Side-chain swaps in a minibinder against a bacterial SpoU-type methyltransferase

A phenylalanine on a loop was the landmark of this site, offering an aromatic face in a patch that also held an arginine, a histidine and a run of small, mostly nonpolar residues. The target was a bacterial tRNA/rRNA methyltransferase SpoU type domain-containing protein, and the binder was a 63-residue minibinder. Every structure and every change in binding described here was computed rather than measured.

Target sequence: MTRWMEVGDPTTGRNPIYVIVENVRSLFNVGAIFRAADGVKARRVFLTGFTGHPPRPEIQKVALGADRAVPWTHCSDTRSVICALRREGVRVLALERTERSVDFQTYPYSFPVAVVVGHEVAGIAPETLSACDACVHIPMCGTKRSLNVSVACGVLLYEVLRHARSRESLPRNG

Starting binder sequence: DSWAQWERILQAMHNAVEALQAMGYKDIDEILVFRVARRFIRSGKYKDMDDAKNIVVAEIKAQ

Co-folded model of the target and the binder:
């Protein structure tokens, strides 16, 4: 299946940042991810595989309007999304700890960029990982091996935003 | 195809968790359910997705 359901228009003023949400089970996590994507002014959220999409009460409850503010696309085939983005020169990064993943703070980000987050338990599908340009991980310094996917997504997106803002000659901002 | 198998694994896991919850189970170990679902789906030893769910539920209950 390759049909895409697209909502919203990629508009002027959005950062060259994309979020791919693969097989995320909880609609509350989807809502939280929309909020993080809105916070970094992401250009588009891709909801792939089993991931539910707006409108849904559970998404709306947590997103607080972000699901209407950030353009999004639903597509059951994550690989199709990745291939299309890479063909357009987008660097695609998986947020997943693997043998070859690198610390998310040491990765040499380039733009435009897409980040992939995966299933709360299973992570990102092996075939999806193979289609990505690289994997990054968030170091875990305590007793837990991972963060909730929406929290991890937010942490990564704001690191990506920091790099995007460093590359722009913004008059002021914060 | 590998995409379809991954989706079937996740569906079997989700269906099994839902069934266990409906049966009154609490504190379901979803990592274990995922691993069992992955094993049985990869084996191909199930008739359909409802059968796969029932197999996974039975295996978890045997724990």
């Amino acid at each position: 299946m390759t049909r895409w359901m697209e909502v919203g228009d990629p508009t002027t003023g959005r950062n060259p940042i994309y979020v791919i949400v693969e097989n995320v089970r909880s609609l509350f996590n989807v809502g939280a991810i929309f909020r993080a994507a809105d916070g970094v002014k992401a250009r588009r959220v891709f909801l792939t595989g089993f991931t539910g999409h707006p409108p849904r009460p559970e998404i709306q409850k947590v997103a607080l309007g972000a699901d209407r503010a950030v353009p999004w696309t639903h597509c059951s085939d994550t690989r199709s999304v990745i291939c299309a983005l890479r063909r357009e020169g987008v660097r695609v990064l998986a947020l997943e700890r693997t043998e070859r993943s690198v610390d998310f703070q040491t990765y040499p980000y380039s733009f435009p960029v897409a980040v992939v987050v995966g299933h709360e338990v299973a992570g990102i599908a092996p075939e999806t990982l193979s289609a990505c340009d690289a994997c990054v991980h968030i170091p875990m310094c305590g007793t837990k091996r991972s963060l909730n996917v929406s929290v991890a997504c937010g942490v990564l997106l704001y690191e990506v935003l920091r790099h995007a803002r460093s590359r722009e000659s913004l008059p002021r901002n914060g | 195809d590998s995409w379809a198998q991954w989706e079937r694994i996740l569906q079997a896991m989700h269906n099994a968790v839902e069934a266990l919850q409906a049966m009154g189970y609490k504190d379901i170990d979803e990592i274990l359910v995922f691993r069992v679902a992955r094993r049985f789906i990869r084996s191909g030893k199930y008739k359909d997705m409802d059968d796969a769910k029932n197999i996974v539920v039975a295996e978890i209950k045997a724990q």

In the starting model, the binder's first helix lay against the target's Phe50, His119 and the stretch from Val121 to Pro126, while its second helix met Arg25, Val121 and Ala122. Each mutant was made from, and compared with, the best design so far, called the reference.

1. Introducing p.His14Asn into the starting binder sharply lowered its predicted affinity. His14, on the first helix, had rested against the target's Arg25 and hydrogen-bonded to His119, but with asparagine the binder could not be placed reliably. Asparagine can also form hydrogen bonds, so the reach or flat ring of histidine was probably what it lacked.

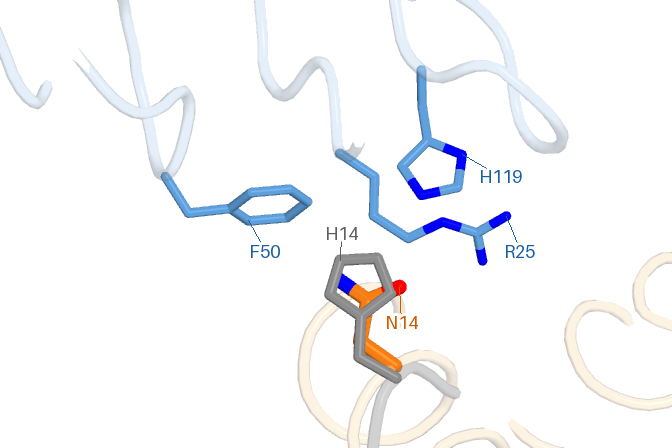
The p.His14Asn swap, with the old side chain in gray, the new one in orange, and target residues Arg25, Phe50 and His119 in blue. In every panel, a dashed line is a polar contact in that particular model; a bond that most other predictions lack is treated as absent in the text.

2. In our computational screen, p.Ser2Tyr was predicted to weaken binding greatly. Ser2, in the loop before the binder's first helix, had sat against the target's Glu127 and hydrogen-bonded to it. The mutant had no trustworthy bound structure. Tyrosine keeps a hydroxyl but carries it on a bulky ring, which may not have suited such close quarters.

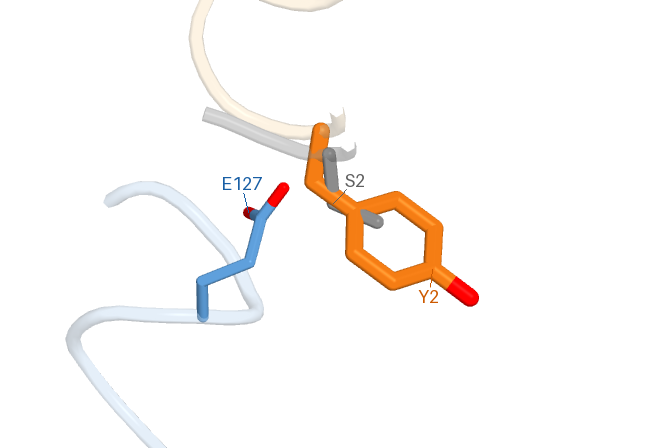
The p.Ser2Tyr swap beside the target's Glu127.

3. Binding-wise, the p.Glu30Lys mutant was predicted to be severely impaired. Glu30, on the binder's second helix, had formed a salt bridge with the target's Arg25, and no convincing complex emerged after the swap. The likely reason was that lysine put a positive charge opposite another, turning attraction into repulsion.

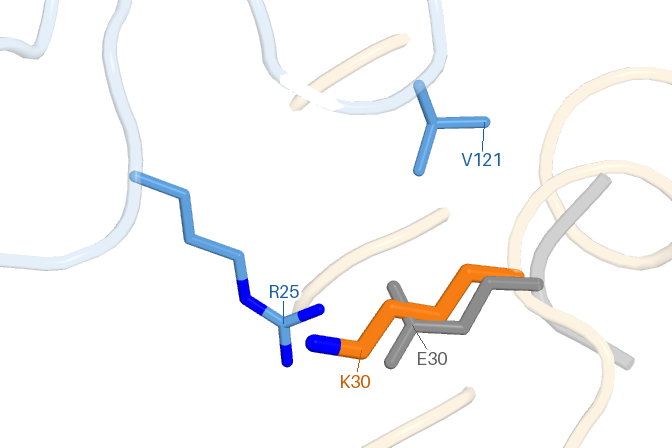
The p.Glu30Lys mutant laid onto the reference's pose, with target residues Arg25 and Val121.

4. Introducing p.Asp1Glu raised predicted affinity by a wide margin, and this mutant became the reference. Asp1, at the binder's N-terminus, had made no lasting contact, whereas Glu1 grazed the target's Pro126 and Glu127. The backbone of binder Trp3 also gained a hydrogen bond to Glu127. Since the charge was unchanged, the extra methylene may have let this end of the binder settle more favorably.

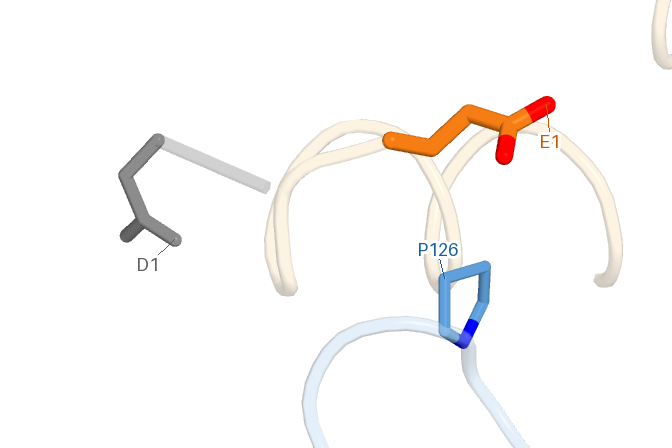
The p.Asp1Glu swap near the target's Pro126, with the old binder laid onto the new pose.

5. The p.Arg38Val swap was predicted to weaken binding greatly. Arg38, on the binder's second helix, had only brushed the target's Pro126, yet the mutant's position on the target became uncertain. So faint a contact did not explain the loss. One possibility was that valine, which branches close to the backbone and is poorly suited to helices, unsettled the binder itself.

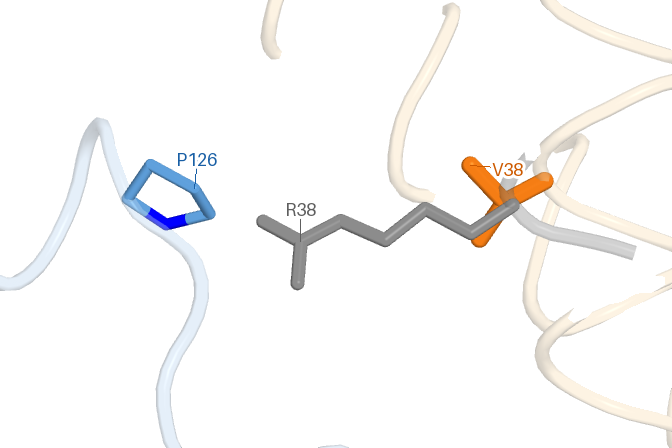
The p.Arg38Val swap with the target's Pro126.

6. Modelled binding of the p.His14Leu mutant was badly impaired. In the reference, binder His14 lay against the target's Arg25 and Phe50 and hydrogen-bonded to His119, while leucine gave no dependable complex. With both a polar and a nonpolar replacement faring poorly, the position appeared to need histidine's combination of a ring and a hydrogen-bonding group.

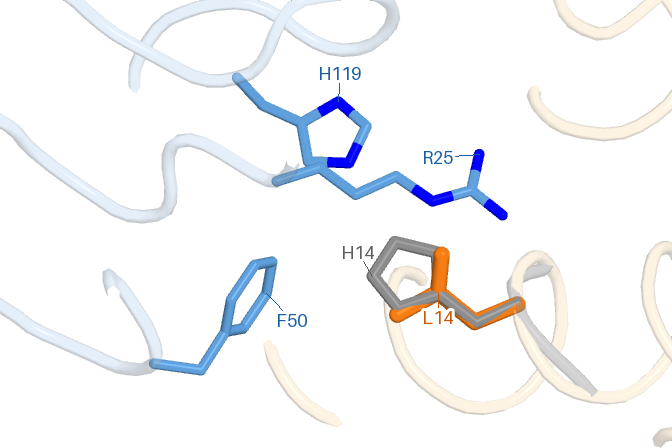
The p.His14Leu mutant superimposed on the reference's pose, with target residues Arg25, Phe50 and His119.

7. Introducing p.Glu30Lys, this time into the binder carrying Glu1, again lowered predicted affinity steeply. Binder Glu30 had still been paired with the target's Arg25, and reversing its charge left no credible binding arrangement. The gain at the N-terminus evidently could not offset that change.

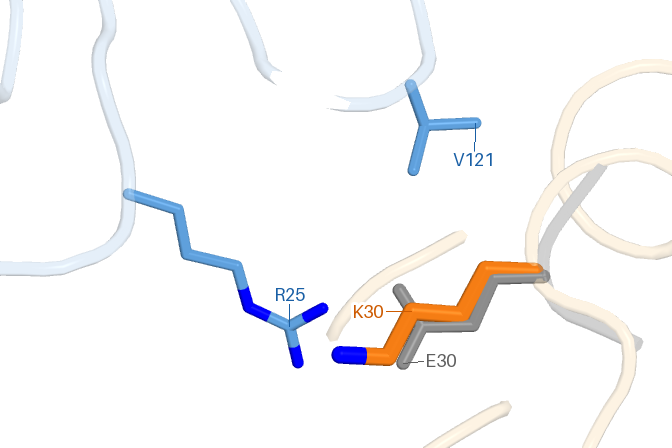
The p.Glu30Lys mutant laid onto the pose of the Glu1 reference, beside target residues Arg25 and Val121.

8. In the screen, p.Trp6Ile was predicted to weaken binding drastically. Trp6, on the binder's first helix, had covered the target's Ala122, Ala125 and Pro126, and with isoleucine the binder found no well-defined placement. Small residues like these leave a shallow surface that a broad ring can lie across, and isoleucine was probably too compact to span it.

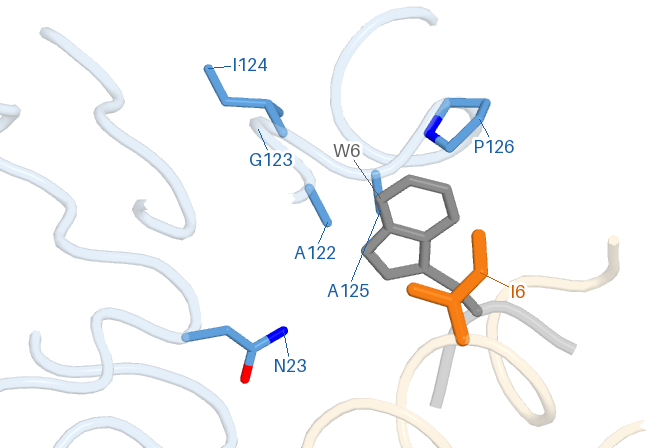
The p.Trp6Ile swap among target residues Asn23 and Ala122 through Pro126.

9. Binding-wise, the p.Ile31Lys mutant was predicted to be improved, and it became the reference. Both side chains, on the binder's second helix, only skimmed the target's Val121, but neighboring Glu30 now packed against that valine. The benefit may therefore have been indirect, perhaps because lysine suits a helix better than the beta-branched isoleucine does.

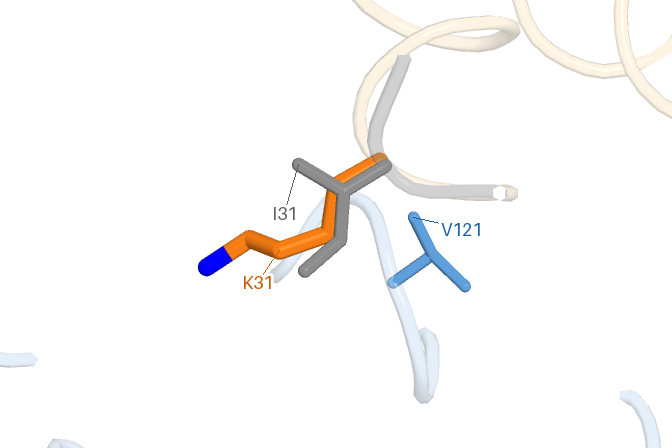
The p.Ile31Lys swap next to the target's Val121.

10. Introducing p.Glu1His greatly lowered the expected affinity. Binder Glu1 by now rested on the target's Pro126, whereas His1 held no stable contact. The losses spread, as binder Trp3 left the target's Glu22 and Ala125 and binder Phe34 left Val121. Since aspartate had also done much worse than glutamate here, both length and charge may have helped to seat the binder.

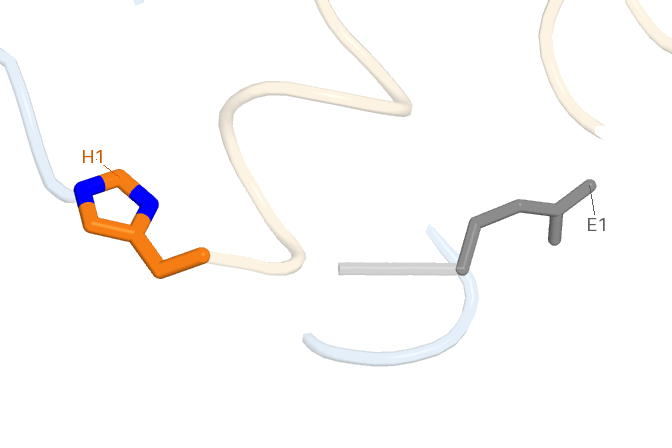
The p.Glu1His swap, with the old binder laid onto the new pose and no target residue near enough to be drawn.

11. The p.Glu7Gln swap was predicted to strengthen binding and was carried forward with Glu1 and Lys31. Glu7, on the binder's first helix, had touched the target's Phe50 in the starting model but had no steady partner in the reference. Gln7 packed against Phe50 and hydrogen-bonded to the target's Asn23. Binder Trp3 also gained contact with Gly49, Asp77 and Thr78, although binder Glu30 slipped off Val121. A neutral amide plausibly sat more comfortably than a carboxylate beside an aromatic ring, in a region that also held the target's acidic Glu22 and Asp77.

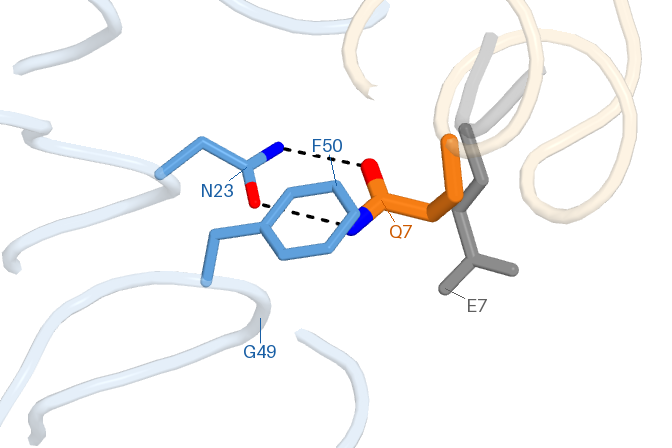
The p.Glu7Gln swap with target residues Asn23, Gly49 and Phe50.

12. Computed binding of the p.Trp6Tyr mutant was impaired. Binder Tyr6 kept tryptophan's packing on the target's Ala125 and Pro126, but traded that on Ala122 for hydrogen bonds to the backbone of Ala122 and Gly123. Those bonds apparently did not repay the loss of ring surface. Taken with the isoleucine result, this suggested that a large aromatic face mattered most here.

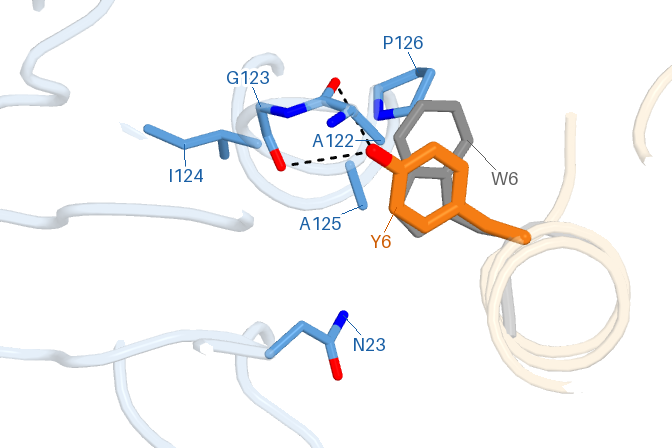
The p.Trp6Tyr swap among target residues Asn23 and Ala122 through Pro126.

13. Introducing p.Leu10Asn cut predicted affinity severely. Leu10, on the binder's first helix, had nestled among the target's Asn23, Phe50 and His119, and the mutant could not be positioned with any certainty. Asparagine is near leucine in size, so the probable cost was burying a polar amide where a hydrocarbon had fitted.

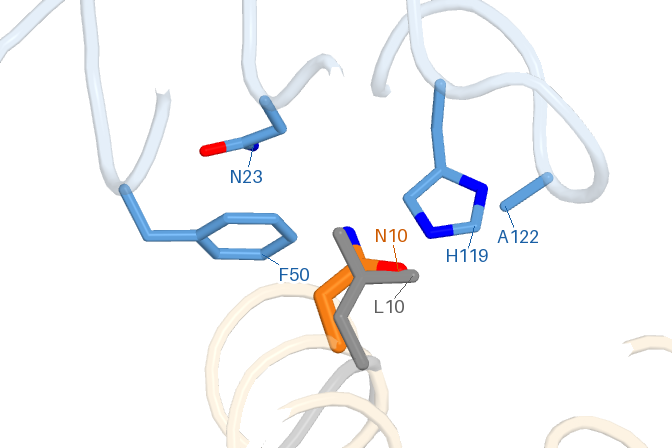
The p.Leu10Asn swap with target residues Asn23, Phe50, His119 and Ala122.

14. In the screen, p.Trp3His was predicted to weaken binding. Trp3, at the start of the binder's first helix, had spread over the target's Glu22, Gly49, Asp77, Thr78 and Ala125. His3 retained only the backbone hydrogen bond to Glu127, which needs no particular side chain, and binder Lys31 lost the packing it had by then made on Val121. The smaller ring seemed unable to fill the space that tryptophan had occupied.

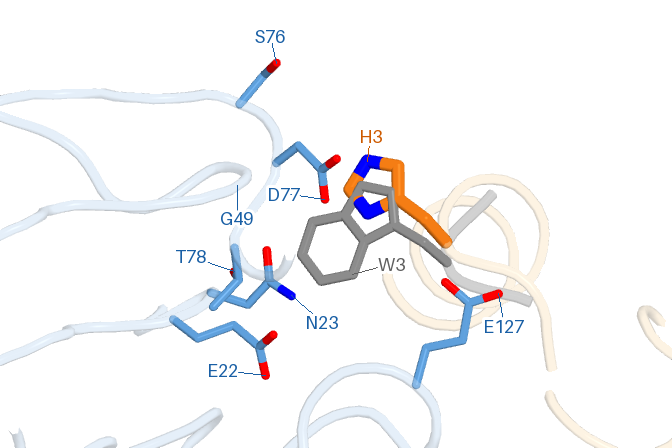
The p.Trp3His swap with target residues Glu22, Asn23, Gly49, Ser76, Asp77, Thr78 and Glu127.

15. Binding-wise, the p.Gln7Met mutant was predicted to be essentially unchanged, so the reference kept Gln7. Methionine gave up the hydrogen bond to the target's Asn23 but packed against Asn23, Gly49 and Phe50. Elsewhere, binder Glu30 regained Val121, while binder Trp3 lost Thr78 and binder Gln11 lost Phe50. The tie suggested that glutamine's advantage over glutamate owed more to being uncharged than to that particular hydrogen bond.

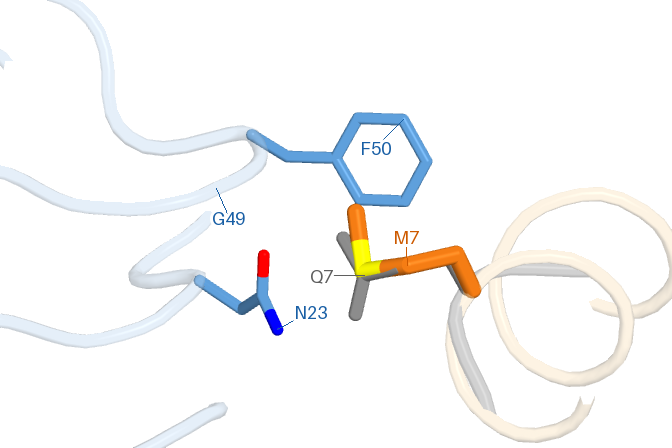
The p.Gln7Met swap with target residues Asn23, Gly49 and Phe50.

16. Introducing p.Lys31Phe left predicted affinity about the same, and the reference kept Lys31. Both binder side chains leaned on the target's Val121. A positive charge was thus unlikely to explain lysine's earlier edge over isoleucine. Longer reach or the absence of beta-branching, which lysine and phenylalanine share, fitted the results better.

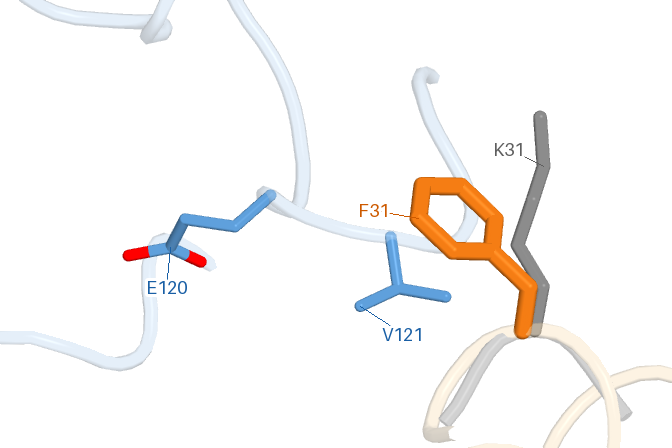
The p.Lys31Phe swap beside target residues Glu120 and Val121.

The best design overall was p.Asp1Glu/p.Glu7Gln/p.Ile31Lys. It ranked far above the starting binder in predicted binding, and its interface was modelled with confidence.

Final binder sequence: ESWAQWQRILQAMHNAVEALQAMGYKDIDEKLVFRVARRFIRSGKYKDMDDAKNIVVAEIKAQ

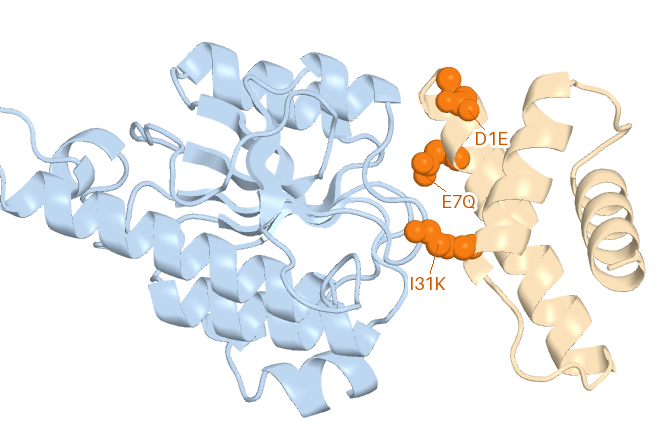
The whole final complex, with the target in pale blue, the binder in pale orange and the side chains that differ from the start as orange spheres.

The predictions favored a binder whose first helix carried most of the interface on large, well-fitted side chains. That meant tryptophan at position 3 for the target patch around Glu22, Gly49 and Asp77, tryptophan at 6 for Ala122, Ala125 and Pro126, and leucine at 10 among Asn23, Phe50 and His119. Position 7 did best with an uncharged glutamine or methionine against Phe50, and position 14 with a histidine linking Arg25, Phe50 and His119. Binder Gln11, Met13 and Phe34 added packing but were never varied.

On the second helix, the models preferred glutamate at 30 opposite the target's Arg25, lysine or phenylalanine at 31 beside Val121, and arginine over valine at 38. At the N-terminus they favored glutamate at 1 and serine over bulky tyrosine at 2. They argued against shrinking either tryptophan, making position 10 polar, replacing His14, leaving an acid at 7 or facing Arg25 with a positive charge. They also cautioned against treating light contact as freedom to change a residue, since swaps at binder positions 1 and 38 shifted predicted binding greatly.